Scientist: An arginine on one of the target's helices stands out at this site, next to a second arginine and near two loops. The protein is the beta subunit of an aromatic-ring-hydroxylating dioxygenase from Burkholderiaceae.

Target: MADRPPILASSEAPDIREVESFLRHEVDLLDKRQFDDWVGLFDLDGYYWAPATPDQESPLTQVSIFYDDRALMTQRISRLKHERIHSQIPHARTVHSVTNAVVSRFDSHAGLVTVCSKFLMAEYRPSVPEGIERLFAGDYVHELVRSEMGFIIKSKKATLINCDSTFSPLALYF

Starting 81-residue minibinder: MLLIRVMRELGEEALRRVKRFVRELPPEENGVLSIRLEEDPEDPNFAIIVVEHRRPEVAVKIQREQNKYYNGLQFKMRPSQ

Here is the predicted structure of the unmutated complex.
Amino acid sequence: MADRPPILASSEAPDIREVESFLRHEVDLLDKRQFDDWVGLFDLDGYYWAPATPDQESPLTQVSIFYDDRALMTQRISRLKHERIHSQIPHARTVHSVTNAVVSRFDSHAGLVTVCSKFLMAEYRPSVPEGIERLFAGDYVHELVRSEMGFIIKSKKATLINCDSTFSPLALYF
Amino acid sequence: MLLIRVMRELGEEALRRVKRFVRELPPEENGVLSIRLEEDPEDPNFAIIVVEHRRPEVAVKIQREQNKYYNGLQFKMRPSQ
């Protein structure tokens, strides 16, 4: 089970349109609640990081909003998929918009592509008598490697503009 | 110090899990000085577990361990006074 997907070497940075298509696909999986497919985009040693301060340098020496390897991601989505049905409250819905993607670094030796982009995520949580809407905004940094099937995520960093604030409970990924 | 904000009704359970995890850490990885549960002064529906520590790495270990059991926890670090 530990075999890595093949990484395709390339001397050229990928086409930005191909990168943009991948970013749209990635967040669409979250919006459609296709969480197993979403986790599957990550390399076996891939991780998701949402820093807790705008200038946080490391997830290893400061706590973060999220710092999840694939095992933790799988545990979180398992809880999301198996919400108790007797609550009668529908699950939260989201929409992500990803814009302004640029390839900020390409390491042709490692096949590593660093992509910076901006995101907005609207979240609606149904409730009685009135649902609750939240809006999240920030920057993404994706570290990607190319494979036969497109891209594999080595890391995804989501830095909220208000990452150092107090949030109501967060259950969904940005 | 590490602050863990949790729904009030889960506070005692979460506190016990943090204490158990810390007790089981190797001494060289520990660095926890105290662990206590307080009411959230801003919102009575929440409680805050306060972990005093001298090693920021242990705060990250605690966070990752607690996230195995709960969604929706919020973690903050504050400098020592």

Colleague: That is target Arg79, with Arg76 beside it. All the structures and outcomes here are computed predictions, and none is a measurement.

Scientist: What does V60W do, in the binder's second helix?

Colleague: The modelled interaction gets weaker. Val60 rests against the target loop from Leu60 to Val63. Tryptophan keeps only Leu60, adding a backbone hydrogen bond there, and neighbouring contacts disappear, suggesting it is too bulky.

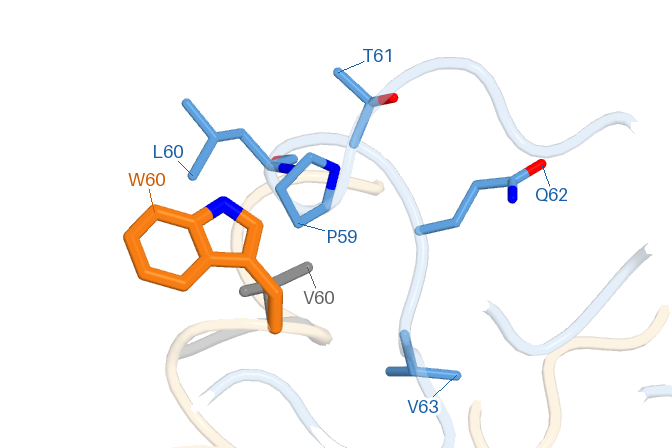
V60W beside target Leu60 to Val63, with the old side chain gray, the new one orange and target residues blue. The close-ups each come from a single predicted structure, whose polar contacts are dashed; the text goes by what most predictions agree on, which may be fewer bonds.

Scientist: And G72F, in the loop after that helix?

Colleague: Predicted affinity holds about level. Gly72 makes a backbone hydrogen bond with target Leu170. Phenylalanine trades it for packing against target residues including Phe66, Leu80 and Leu170, while other contacts fade. Gains and losses may cancel.

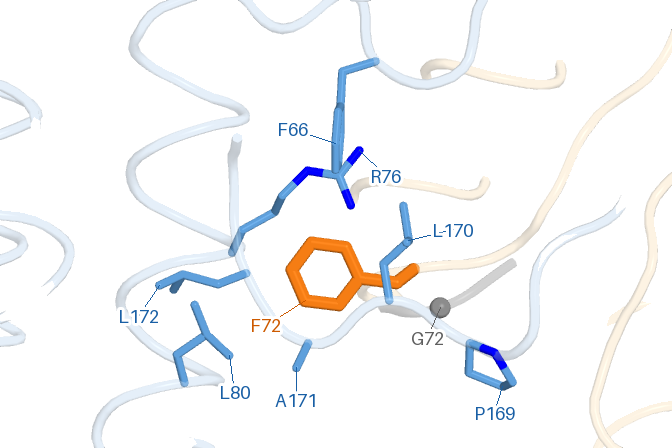
G72F among target Phe66, Arg76, Leu80 and Leu170.

Scientist: What about N67Y with M77F?

Colleague: Predicted affinity decreases sharply. In the parent, helical Asn67 meets target Leu72, Arg76 and Arg79, and Met77, on the fourth strand, meets Gln62 and Val63. This design has no reliable placement, so crowding by either ring is only a guess.

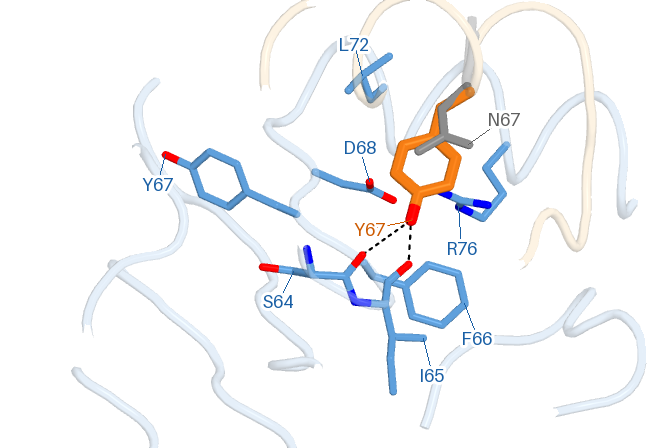
N67Y near target Tyr67, Leu72 and Arg76.

Scientist: F46Y and E57D?

Colleague: The modelled interaction is essentially unchanged. On the third strand, tyrosine covers target Pro169 as phenylalanine does. In the helix, the shorter aspartate leaves target Thr61 and just grazes Leu60, apparently at little cost.

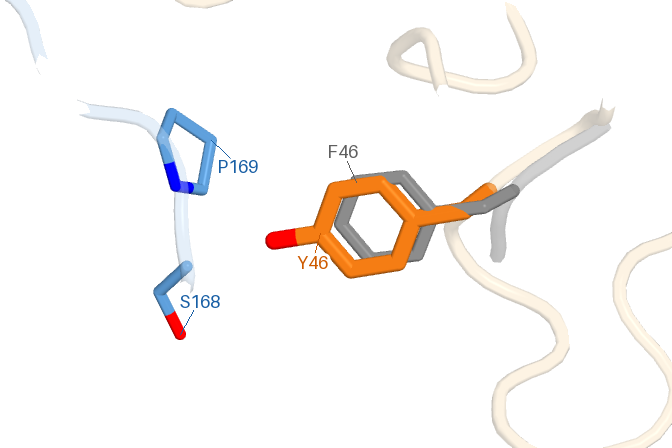
F46Y beside target Pro169.

Scientist: How about Q63S with N71Y?

Colleague: The modelled interaction gets much weaker. Helical Gln63 hydrogen-bonds to target Ser64's backbone, and loop residue Asn71 to target Arg79. Serine loses the first bond, and tyrosine gives up the second to lie against target Ala171. Either loss could matter.

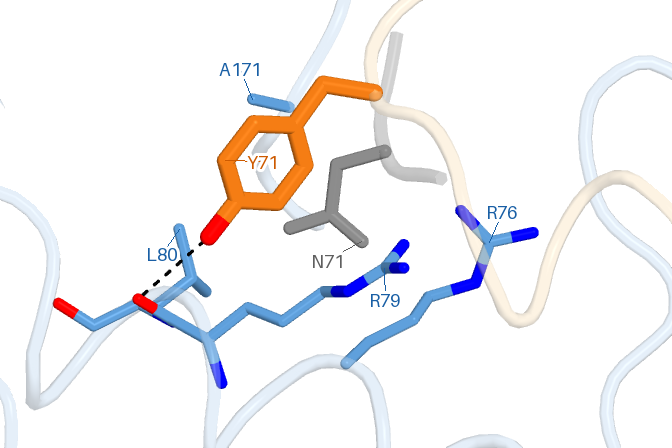
N71Y near target Arg79 and Ala171.

Scientist: R5H and E57Y?

Colleague: Predicted affinity decreases. Arg5, on the first strand, lies along target Thr166 and hydrogen-bonds to Phe167's backbone. Histidine holds neither, perhaps lacking the reach, and Tyr57 loses target Thr61.

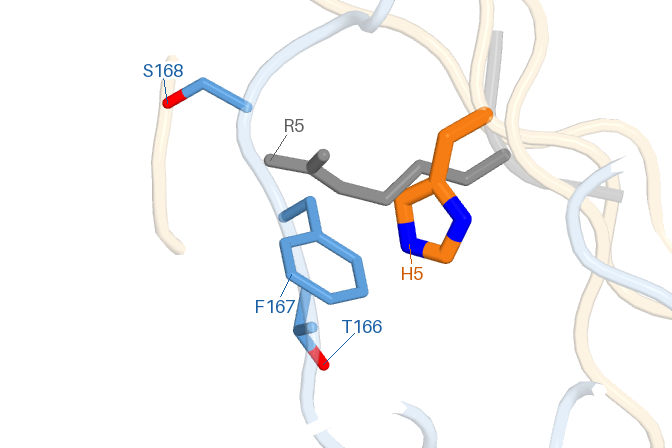
R5H near target Thr166 and Phe167.

Scientist: Q74Y, on the fourth strand?

Colleague: It makes the modelled interaction weaker. Gln74 hydrogen-bonds to the backbone of target Ser165 and Phe167. Tyrosine keeps the packing but loses the Phe167 bond, and binder Arg5 slips off Thr166. An amide, able to donate and accept, probably suits this exposed backbone better.

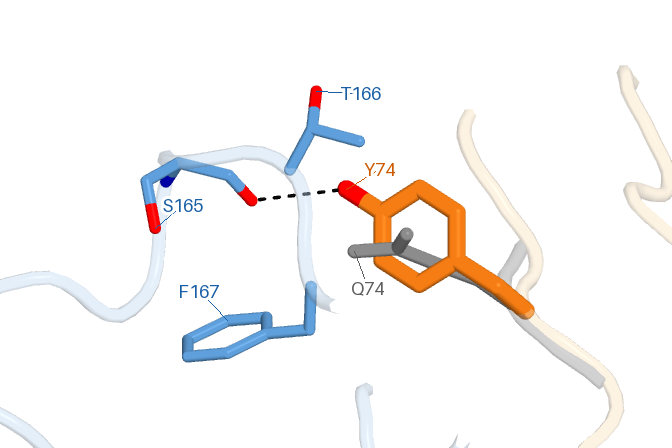
Q74Y beside target Ser165, Thr166 and Phe167.

Scientist: What happens with K68N and K76L?

Colleague: Predicted affinity decreases. In the helix, Asn68 keeps the backbone bond to target Arg79 but loses lysine's packing on Gln75. On the fourth strand, leucine cannot reproduce Lys76's hydrogen bond to target Thr166. Their effects can't be separated.

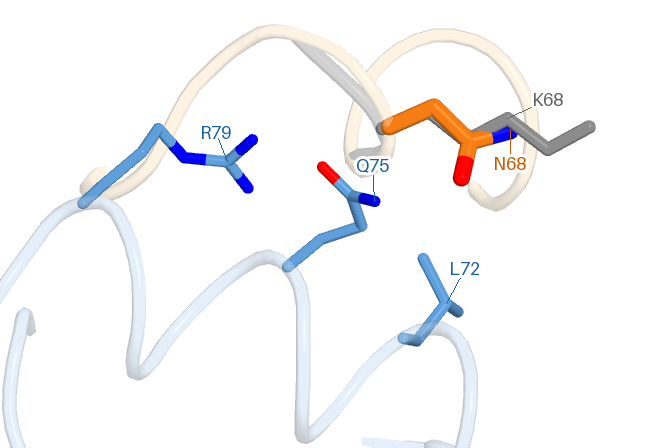
K68N near target Gln75 and Arg79.

Scientist: And R5L with K68R?

Colleague: The modelled interaction gets weaker. Arg68 preserves lysine's contacts, whereas Leu5 loses the bond to target Phe167 and scarcely reaches Thr166. That suggests position 5, though binder Met77 also leaves target Gln62.

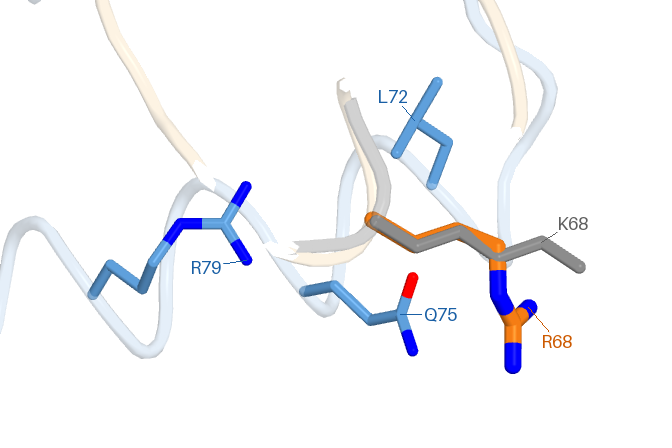
K68R near target Gln75 and Arg79.

Scientist: E42R with N67S?

Colleague: Predicted affinity increases, and this design becomes the parent. Loop residue Glu42 has no lasting target contact, while arginine brushes Thr166. Ser67 keeps target Leu72 and the backbone bond to Arg79, but stops packing against Arg76. The contacts don't clearly explain the gain.

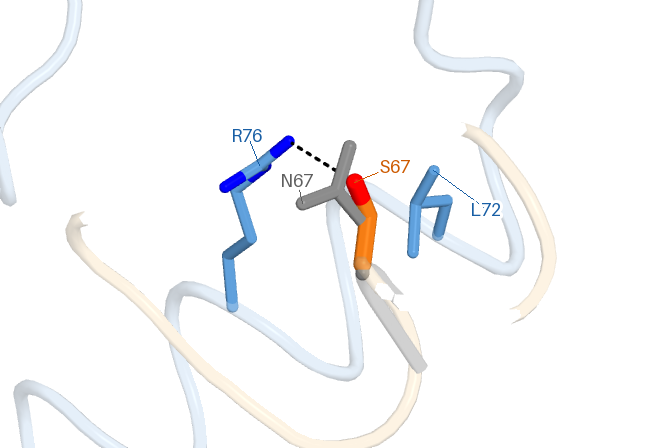
N67S beside target Leu72 and Arg76.

Scientist: What does V60A do to that parent?

Colleague: The modelled interaction gets weaker. Alanine retains only target Leu60, and binder Leu2 loses target Val63, despite a new bond from Lys76 to target Asp164's backbone. Taken with tryptophan, this suggests a medium-sized side chain fits best.

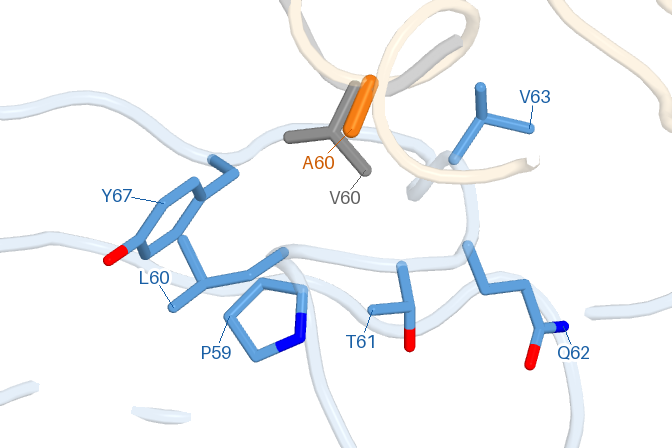
V60A beside target Leu60 to Val63.

Scientist: Q63V and R64M?

Colleague: A large decrease in predicted affinity follows. These nonpolar helix residues cannot supply Gln63's hydrogen bond to target Ser64 or Arg64's salt bridge to target Asp69. The design has no dependable binding position, so that explanation is tentative.

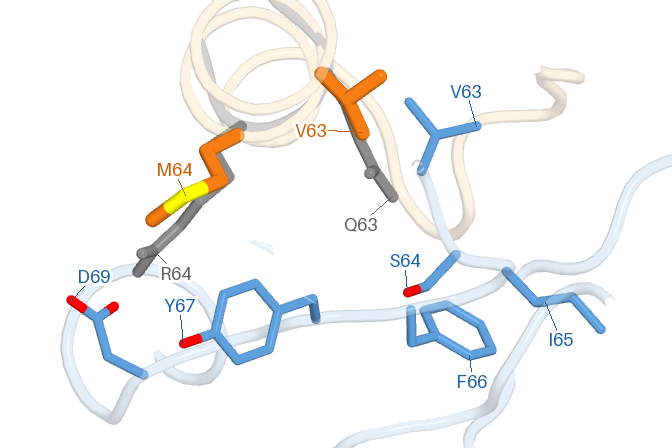
Q63V and R64M laid onto the parent's pose, near target Ser64 and Asp69.

Scientist: Q66M with S80N?

Colleague: The modelled interaction gets stronger, so both edits carry forward. Neither position, one helical and one in the tail, keeps steady contact with the target before or after. The contacts leave this unexplained.

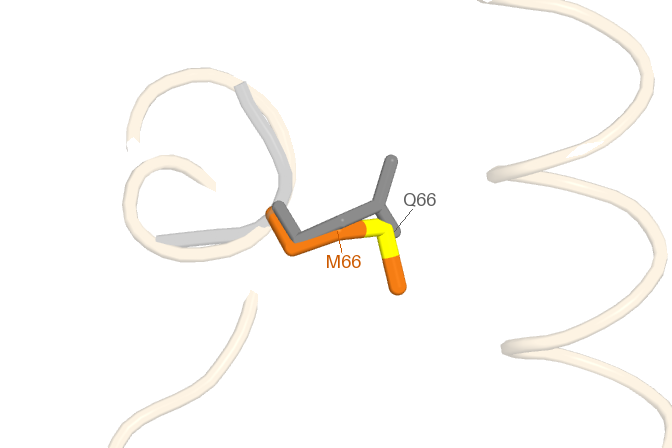
Q66M, with no target residue close enough to draw.

Scientist: V60I and R64H?

Colleague: Predicted affinity stays about the same, and the parent stands. Isoleucine keeps most of valine's loop contacts, missing target Thr61. Histidine exchanges the bonds to target Tyr67 and Asp69 for packing on Leu72, so that salt bridge seems dispensable in this pairing.

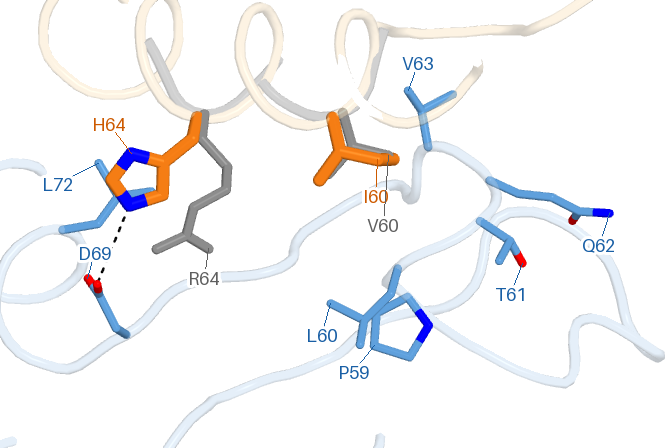
V60I and R64H near target Leu60, Val63, Asp69 and Leu72.

Scientist: F75I with K76R, both on the fourth strand?

Colleague: The modelled interaction gets far weaker. Ile75 still meets target Val63, and Arg76 bonds to target Ser165's backbone, which this parent's lysine only skims. But binder Leu2 and Arg5 lose their contacts, hinting that the first strand shifts.

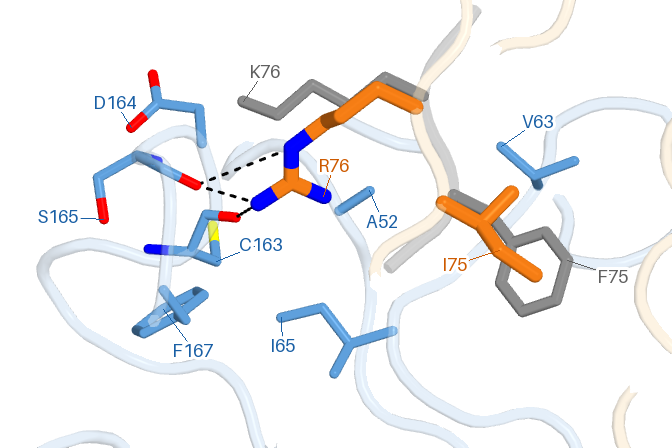
F75I and K76R near target Val63, Ser165 and Phe167.

Scientist: F46W and A59L?

Colleague: Predicted affinity decreases steeply. Trp46 still covers target Pro169, and helical Leu59, like alanine, hardly reaches target Val63. However, binder Arg5 lets go of Thr166 and Phe167, and Pro56 of Thr61. The added bulk may displace them.

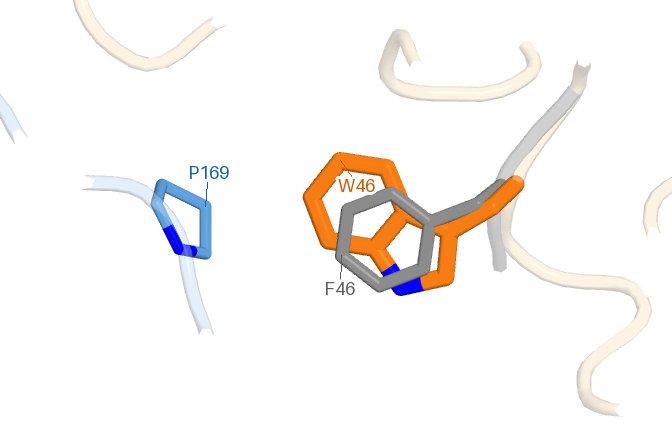
F46W beside target Pro169.

Scientist: And N71D?

Colleague: Predicted affinity increases, and the edit is kept. Asparagine's hydrogen bond to target Arg79 gives way to salt bridges with both Arg76 and Arg79. A similarly sized side chain now complements their positive charge, apparently outweighing lost contacts from binder Val60 to Val63 and Tyr70 to Arg79.

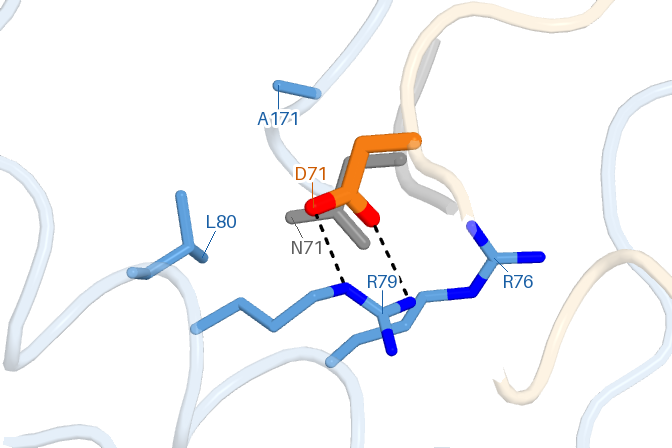
N71D beside target Arg76 and Arg79.

Scientist: Which design comes out best overall?

Colleague: That one, carrying E42R, Q66M, N67S, N71D and S80N. Its modelled interaction is much stronger than the starting design's, and the interface is confidently predicted. Here Ser67 also hydrogen-bonds to target Arg76.

Final sequence: MLLIRVMRELGEEALRRVKRFVRELPPEENGVLSIRLEEDPRDPNFAIIVVEHRRPEVAVKIQREMSKYYDGLQFKMRPNQ

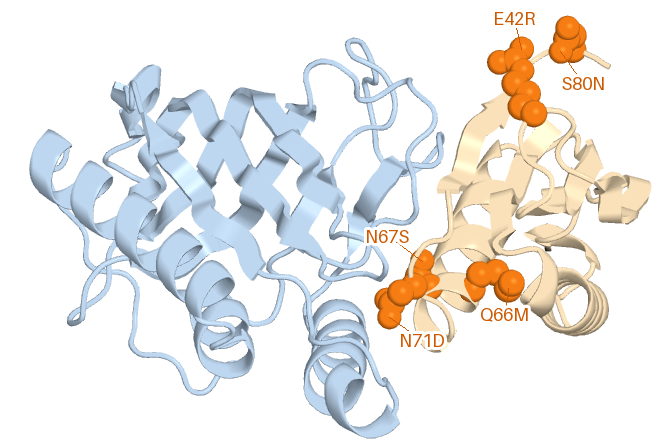
The final complex, with the target pale blue, the binder pale orange and side chains that differ from the start as orange spheres.

Scientist: So what does this target want from a binder?

Colleague: The predictions favor aspartate at binder position 71, facing target Arg76 and Arg79, with a small polar residue at 67 nearby. They favor a medium, branched hydrophobic residue at 60 against the target's Leu60 loop, with Leu2, Phe75 and Met77 around target Val63 and phenylalanine or tyrosine at 46 over Pro169. Exposed target backbone suits long polar side chains: Gln63 for Ser64, Gln74 for Ser165 and Phe167, and Arg5 for Phe167.

They disfavor tryptophan or alanine at 60 and tyrosine at 74. Shortening Arg5 or Gln63, or adding bulk at 46, 59, 67, 71 or 77, also looks risky, though that evidence comes only from paired edits.